# Designing a minibinder against an RNA 2',3'-cyclic phosphodiesterase

The target was an RNA 2',3'-cyclic phosphodiesterase from a Verrucomicrobiales bacterium. The binding site lay largely on its strands and adjoining loops, where aromatic and aliphatic side chains sat among charged ones.

Target sequence: MSGERIRCFVALDLPGAFRDEATRVQAALRERDLFHGRYTARTNIHLTLKFLGELTPGQVKQAAVVLRGIRFPVCEVRLGGAGMFAPRIIWLKLVGADFFQARVDSELAAWFEPEARFMGHLTIARIKSARDPVALASAVEGLEIAPLTGPANSCSLFRSVLNPEGPRYELLERFEFCHD

Starting binder, 66 residues: MIVATYSIYVPERAINDRYADDLERAIMELSLDYGLNKRNPPIFTVEPSKERPGKAILRADVRPRQ

In silico complex, binder last:
């Protein structure tokens, strides 16, 4: 029992319509049949604010204590266009989380290094192979994404658990934002 | 010909597709640090590290543009 570590991360909770739109975009991509890979399950679509790494139970408790102490107004977010990281990751841009992400980094700095890089995004697919990277990149750039906006009312501390069909995320605690 | 190689350590479990989060973070960091070109993508390989037990190396080998 001692020494077991669980990978944890902090995520921004999304308006439900954002996941619905992401699912629609995934279906449009699937019809194009331009890569072999996996689509992110609807329930796994999220915006990671901060990776915490492999934590002991005491470290999880400490992270939760810090996160409970942060008071934020409700965060307005907007869904942007599609893109790729080094053609292994297809994502949708998410705008509006930068100031909150920076506050989470700042409040956790005594225990966790700030994120070296942050760009708000929702991973929608992971690519194993593509025969024509140019065609794939062009198709992703050409995806039409509804310009949804909406409130993000909370963030959550998750752990990532191994599952045969990919990672399963277990909610450890949710932290509600303040409304005016 | 390979014109550049970038690499980062990842947990050895990242070789397994079930640990996609470890690999995704590493790919994001490489992409943002080096501006990897999606139309001339690098060749990615992941191999266990002989130097650091329990780690693997994610390599991105960049080829010349056409």
């Amino acid at each position: 029992m001692s020494g077991e570590r669980i990978r944890c991360f902090v995520a921004l909770d999304l308006p439900g319509a954002f996941r619905d739109e992401a699912t629609r975009v995934q279906a449009a991509l699937r019809e194009r049949d331009l890569f072999h890979g996996r689509y992110t399950a609807r329930t796994n679509i999220h915006l990671t604010l901060k990776f915490l790494g492999e934590l002991t139970p005491g470290q999880v408790k400490q992270a939760a204590v810090v996160l409970r102490g942060i008071r934020f107004p409700v965060c307005e977010v907007r869904l942007g266009g599609a893109g790729m990281f080094a053609p292994r990751i297809i994502w949708l841009k998410l705008v509006g989380a930068d100031f909150f992400q920076a506050r989470v980094d700042s409040e956790l700095a005594a225990w966790f290094e700030p994120e070296a890089r942050f760009m708000g995004h929702l991973t929608i697919a992971r690519i194993k192979s593509a025969r024509d990277p140019v065609a794939l990149a062009s198709a992703v750039e050409g995806l039409e994404i509804a310009p949804l906006t909406g409130p993000a009312n909370s963030c959550s501390l998750f752990r990532s658990v191994l599952n045969p069909e990919g990672p399963r995320y277990e909610l450890l605690e949710r932290f509600e934002f303040c409304h005016d | 010909m390979i014109v550049a190689t970038y690499s980062i350590y990842v947990p050895e479990r990242a070789i397994n597709d079930r640990y996609a989060d470890d690999l995704e973070r590493a790919i994001m960091e490489l992409s943002l640090d080096y501006g990897l070109n999606k139309r001339n993508p690098p060749i990615f390989t992941v191999e266990p590290s002989k130097e650091r037990p329990g780690k693997a190396i994610l390599r991105a080998d960049v080829r010349p543009r056409q």

The binder met this site with a helix, the loops on either side, and its second strand. All structures and binding effects described here were computed rather than measured. Each round mutated the incumbent, the best design up to that point, and was judged against it.

## The helix and the loop before it

In round 1, Ala20Pro/Met28Phe was predicted to be strongly deleterious. Both positions lay in the helix, where Ala20 had grazed target Arg126 and Met28 had rested against target Phe85. The variant could not be placed with confidence. Proline may have distorted the helix, or the rigid ring may have fitted poorly.

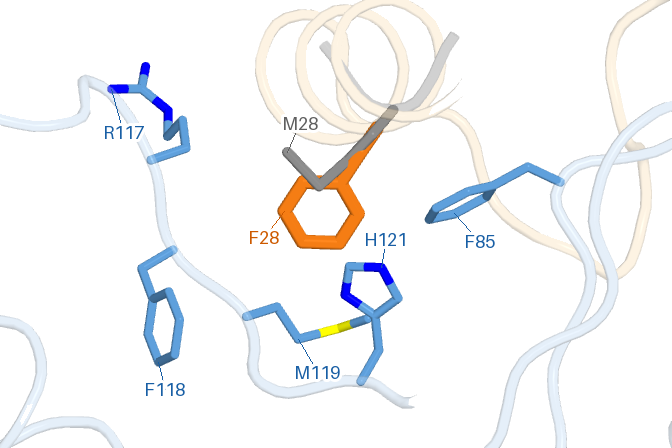
Met28Phe near target Phe85, Phe118, Met119 and His121, with the old side chain in gray, the new one in orange and target residues in blue. These views use one predicted model apiece and draw its polar contacts as dashes; some don't hold up in repeat predictions, and the text doesn't count them.

In round 2, Arg18Lys/Asp22Met was predicted to impair binding severely. Arg18, in the loop, had lain against target Leu162, while Asp22, in the helix, had formed a salt bridge with target Arg7. No reliable pose emerged. Lysine preserved the charge at 18, but methionine could not pair with arginine, a plausible source of the loss.

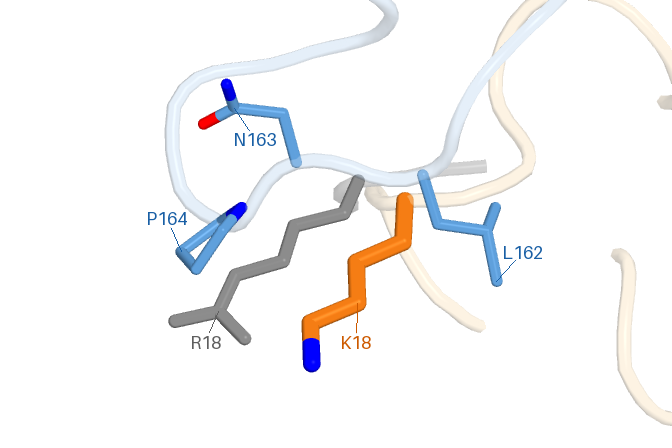
Arg18Lys near target Leu162, Asn163 and Pro164.

In round 3, Leu23Trp was predicted to be beneficial. Leucine at this helix position had hardly reached target Arg88, whereas tryptophan lay against it, probably helped by its broad ring. Binder Glu24 also gained a hydrogen bond to target His121. This variant became the incumbent.

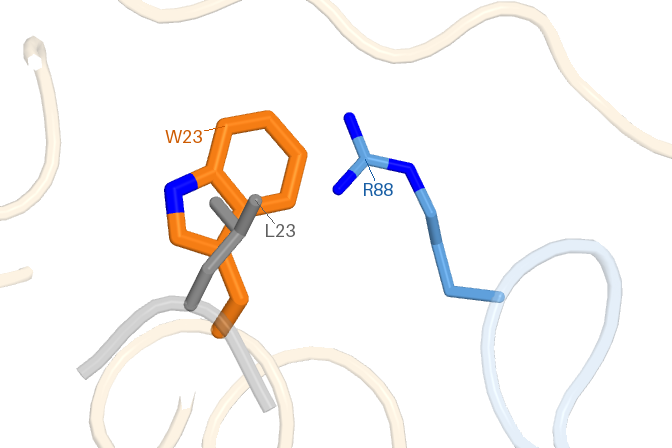
Leu23Trp beside target Arg88.

In round 4, Trp23Leu/Ile27Met/Ser31Phe was predicted to boost binding. The pose shifted, and the restored Leu23 now contacted target Arg88. Met27 kept isoleucine's contacts with target Phe85 and Arg88, while Phe31 reached target Met119 as well as Phe85. Binder Met28 gained target Phe118, although the salt bridge from binder Arg25 to target Glu115 was lost. Fuller hydrophobic coverage may explain the gain, and all three helix mutations were carried forward.

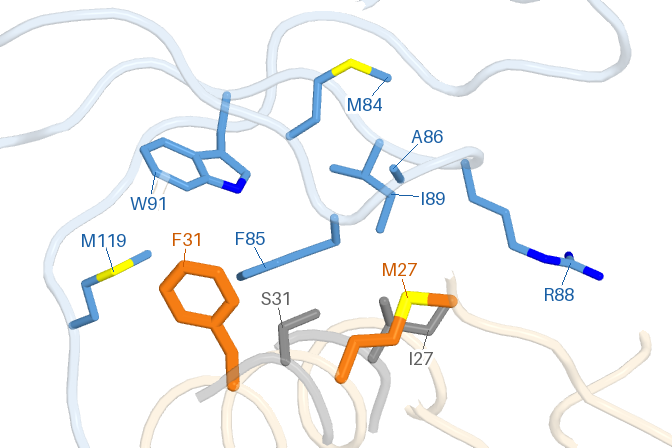
Ile27Met and Ser31Phe near target Phe85, Arg88 and Met119.

## The second strand and the charged contacts

In round 5, Asn37Asp/Ile43Phe was predicted to improve binding. Loop position 37 had no lasting target contact with either residue. On the second strand, Ile43 had only brushed target Ala86 and Pro87, but Phe43 settled against both, along with Pro133 and Val134. The larger ring seemed to suit this nonpolar patch, though it was not tested alone. Both mutations entered the incumbent, whose model again showed binder Arg25 paired with target Glu115.

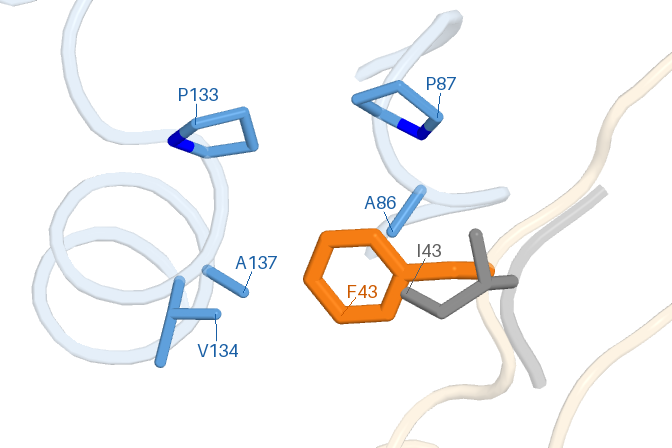
Ile43Phe among target Ala86, Pro87, Pro133 and Val134.

In round 6, Arg25Met/Arg39Ile/Arg63Phe gave a much poorer predicted binder. In the helix, Met25 still touched target Phe51 but could not form the salt bridge to Glu115. Loop residues Arg39 and Arg63 had contacted target Glu141 and Val134, respectively, and neither replacement held a steady contact. The pose also moved, so the loss could not be traced to one arginine.

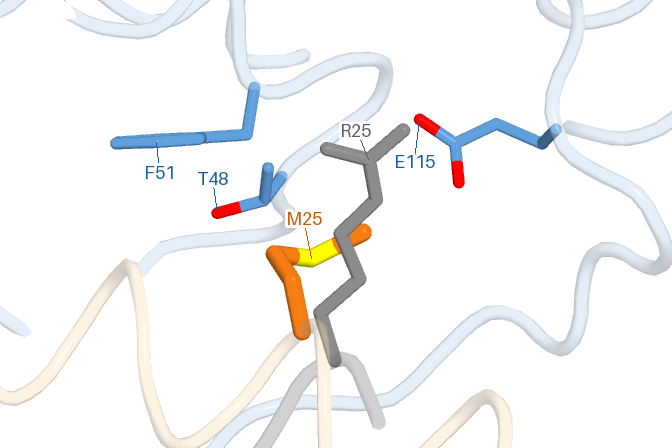
Arg25Met near target Thr48, Phe51 and Glu115.

In round 7, Asp22Glu/Arg25Phe/Arg39His was predicted to be highly damaging. Glu22 kept the salt bridge to target Arg7 and added contact with Phe51, and His39 hydrogen-bonded to target Glu141. Phe25 touched target Thr48 and Phe51 but gave up the pairing with Glu115. The added contacts apparently did not make up for that charge pair and other losses, including the hydrogen bond from binder Asp21 to target Tyr169.

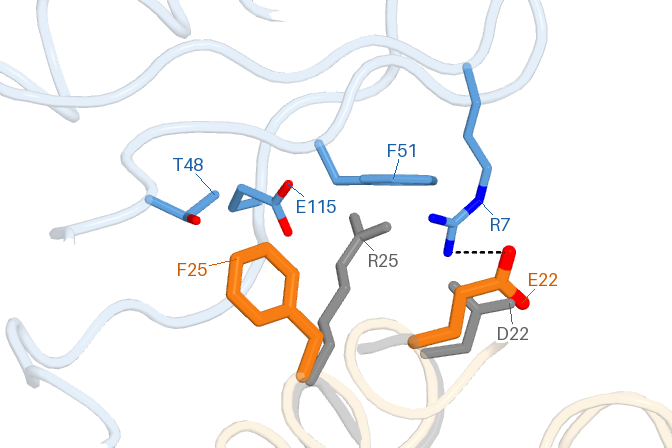
Arg25Phe and Asp22Glu near target Arg7, Thr48, Phe51 and Glu115.

## Aromatic side chains across the interface

In round 8, Phe31Thr/Phe43Ile was predicted to diminish binding sharply. Thr31 retained target Phe85 but no longer reached Met119, Ile43 lost its hold on the patch around target Pro87 and Pro133, and the binder shifted. Both replacements were smaller and branched near the backbone, which suggested that reach mattered at one or both positions.

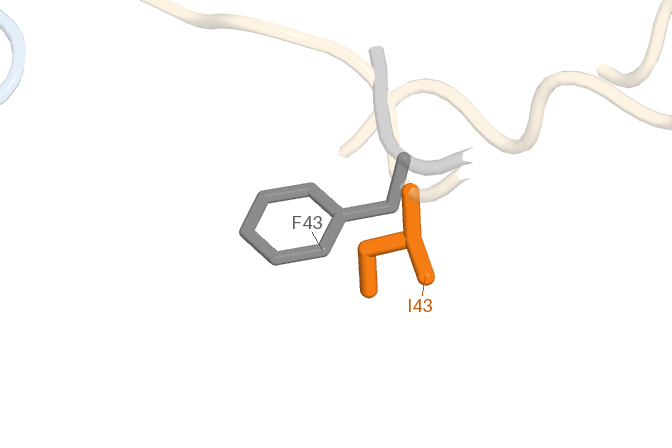
Phe43Ile, with the old binder laid onto the new pose and no target residue close enough to draw.

In round 9, Arg13Leu/Asp21Tyr/Leu23Ile was predicted to be strongly deleterious. Leu13 removed a loop charge that had sat near the similarly charged target Arg7, and Ile23, like leucine, only skimmed target Arg88. In the helix, Tyr21 kept the hydrogen bond to target Tyr169 and nestled among Phe9, Phe51 and Tyr169, but forfeited aspartate's salt bridge to target Arg126. Binder Asp17 also lost its bridge to target Lys128. These charge pairs may have mattered more than the new aromatic contacts.

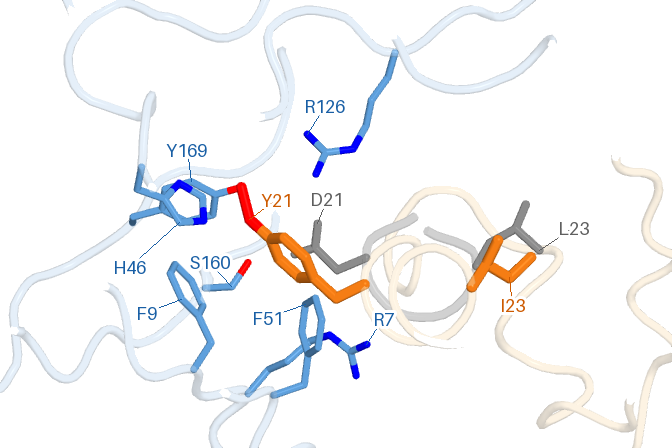
Asp21Tyr and Leu23Ile, with target Phe9, Phe51, Arg126 and Tyr169.

In round 10, Tyr19Leu/Arg63Ala/Gln66Leu was predicted to impair binding greatly. Among these loop residues, Tyr19 had touched target Arg7 and Leu162, Arg63 had touched target Val134, and Gln66 had no stable partner. The variant had no dependable pose. Shortening residue 19 or 63 may have removed needed support.

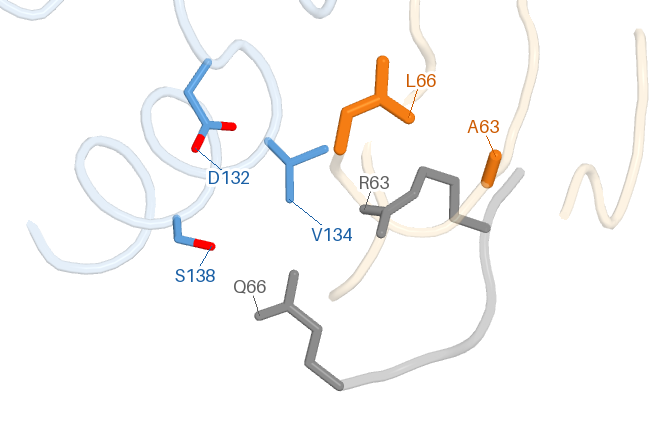
Gln66Leu and Arg63Ala near target Asp132, Val134 and Ser138, with the variant laid onto the earlier design's pose.

In round 11, Phe44Leu alone gave a far poorer predicted binder. On the second strand, Phe44 had leaned against target Phe85 and made a backbone-to-backbone hydrogen bond with target Ala86. Leu44 lost both and met target Pro87 and Arg88 instead. Since leucine has the same backbone groups, the ring had probably held the strand in position for that bond.

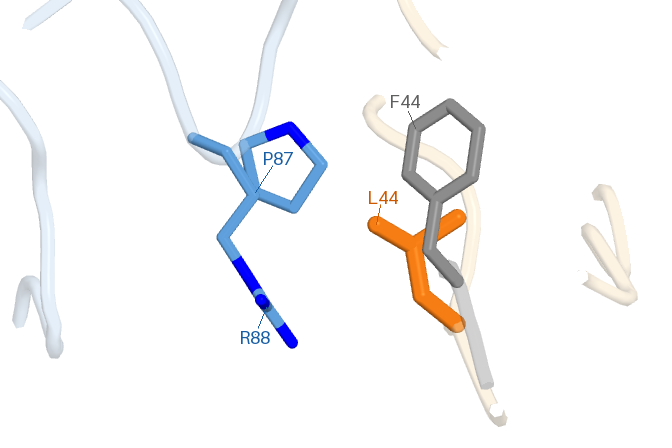
Phe44Leu near target Pro87 and Arg88, with the old binder laid onto the new pose.

In round 12, Arg18Ile/Met28Trp was predicted to be very damaging. Ile18 lost arginine's contact with target Leu162. Met28 had fitted among target Phe85, Phe118, Met119 and His121; tryptophan exchanged Phe118 for Trp91 and hydrogen-bonded to His121. Binder Lys38 meanwhile lost its hydrogen bond to the backbone of target Ala82. Flexible methionine may suit this site better than either ring tried, but both rings came with another mutation.

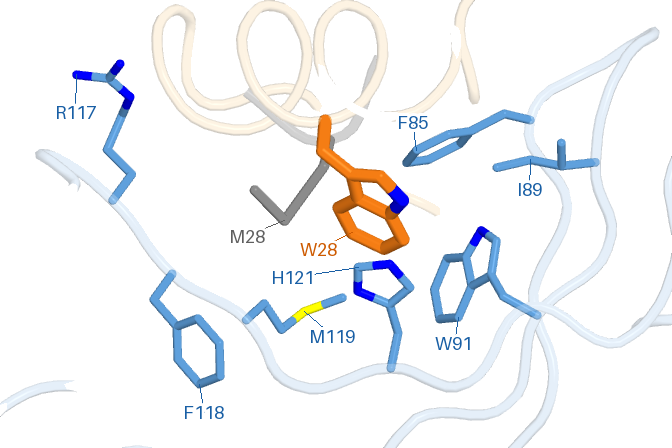
Met28Trp among target Phe85, Trp91, Phe118, Met119 and His121.

## Polar contacts of the helix and its flanking loops

In round 13, Tyr19Gln/Arg25Asn was predicted to diminish binding severely. The pair removed the ring that had touched target Arg7 and Leu162, and the charge that had engaged target Glu115. The variant's placement was too uncertain to assign new contacts, and either loss could have been responsible.

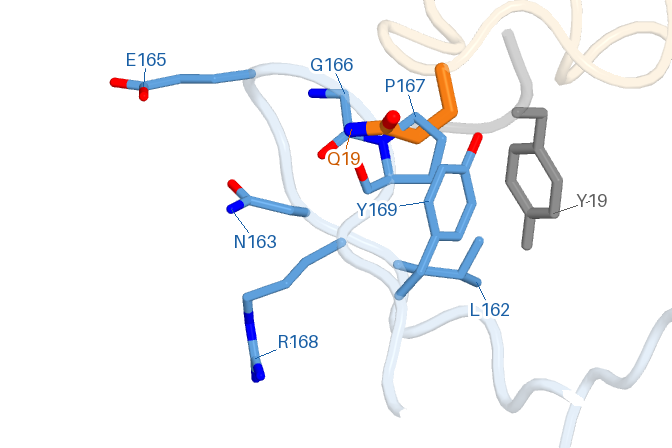
Tyr19Gln near target Leu162, Pro167 and Tyr169, with the variant laid onto the earlier design's pose.

In round 14, Arg25Gln by itself was predicted to be highly deleterious. Shorter and uncharged, glutamine kept neither the contact with target Phe51 nor the salt bridge to Glu115. Binder Arg18 and Tyr19 also lost contacts with target Leu162 and Arg7, respectively. Together with the methionine, phenylalanine and asparagine variants, this suggested that position 25 needed both length and positive charge.

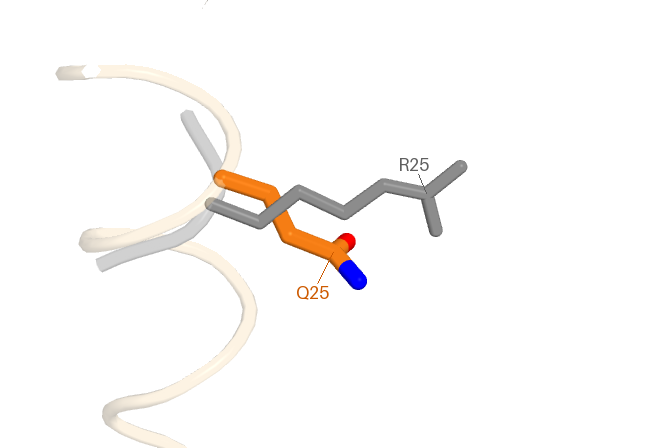
Arg25Gln, with the old binder laid onto the new pose and no target residue near enough to show.

In round 15, Lys38Leu was predicted to impair binding substantially. From the loop after the helix, lysine had lain along target Trp91 and hydrogen-bonded to the backbone of target Ala82. Leucine touched target Met84 instead, and binder Arg39 lost contact with target Glu141. A purely nonpolar side chain apparently could not replace a long one ending in a hydrogen-bond donor.

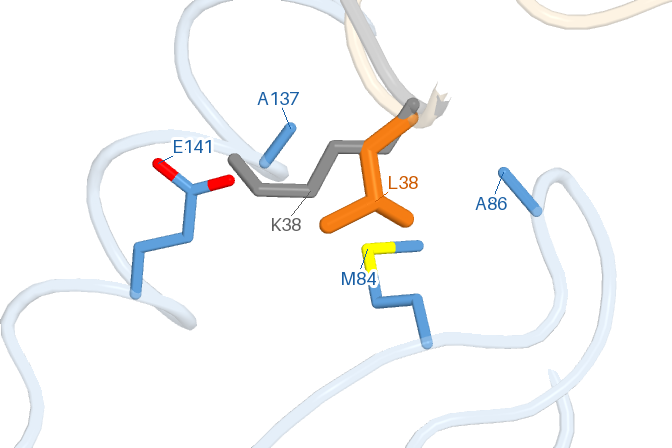
Lys38Leu near target Met84, Ala86, Ala137 and Glu141, with the old binder laid onto the new pose.

In round 16, Leu23Asp/Glu24Asp/Met27Phe gave a much poorer predicted binder. Glu24 had formed a salt bridge with target Arg126, hydrogen-bonded to His121 and Thr123, and touched Phe85 and Ile89. Met27 had spanned target Phe85 and Arg88, while Leu23 had made little contact. No trustworthy pose was found. Aspartate may have been too short for the network at 24, although the other two helix mutations could also have contributed.

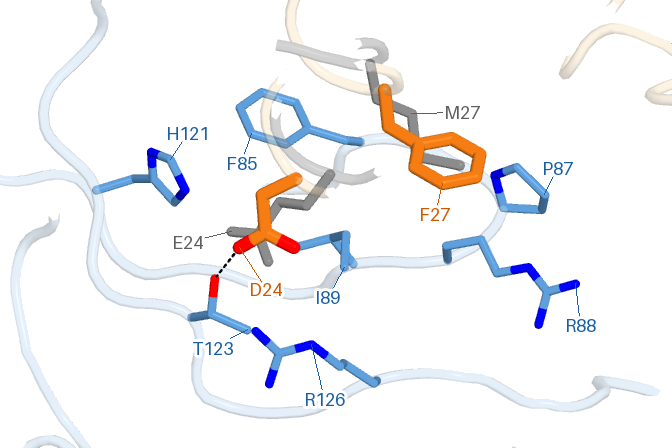
Glu24Asp and Met27Phe near target Phe85, Arg88, His121, Thr123 and Arg126.

## The interface as a whole

The best design was the incumbent from round 5, which differed from the start by Ile27Met/Ser31Phe/Asn37Asp/Ile43Phe. It was a far better predicted binder than the starting design, with a confidently modelled interface.

Final sequence: MIVATYSIYVPERAINDRYADDLERAMMELFLDYGLDKRNPPFFTVEPSKERPGKAILRADVRPRQ

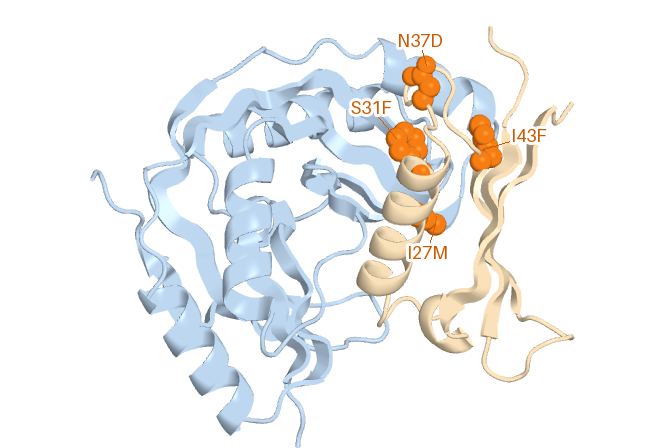
The final complex, with the target in pale blue, the binder in pale orange and side chains that differ from the start as orange spheres.

The predictions favored a hydrophobic centre around target Phe85 and Met119, covered by flexible methionines at binder positions 27 and 28 and phenylalanine at 31. On the second strand, they favored phenylalanine at 43 for the patch around target Pro87 and Pro133, and at 44 beside target Phe85, with its backbone bonded to Ala86.

Around this centre, they favored binder acids at 21, 22 and 24 facing target Arg126 and Arg7, arginine at 25 for target Phe51 and Glu115, and lysine at 38 for the backbone of target Ala82. Binder Arg18 and Tyr19 supported the edge at target Leu162. The evidence was clearest for Arg25, Lys38 and Phe44, each of which was changed alone. Overall, the predictions argued against shrinking the binder's interface rings, forcing rings into its methionine positions, or trading its salt bridges and hydrogen bonds for extra nonpolar contact.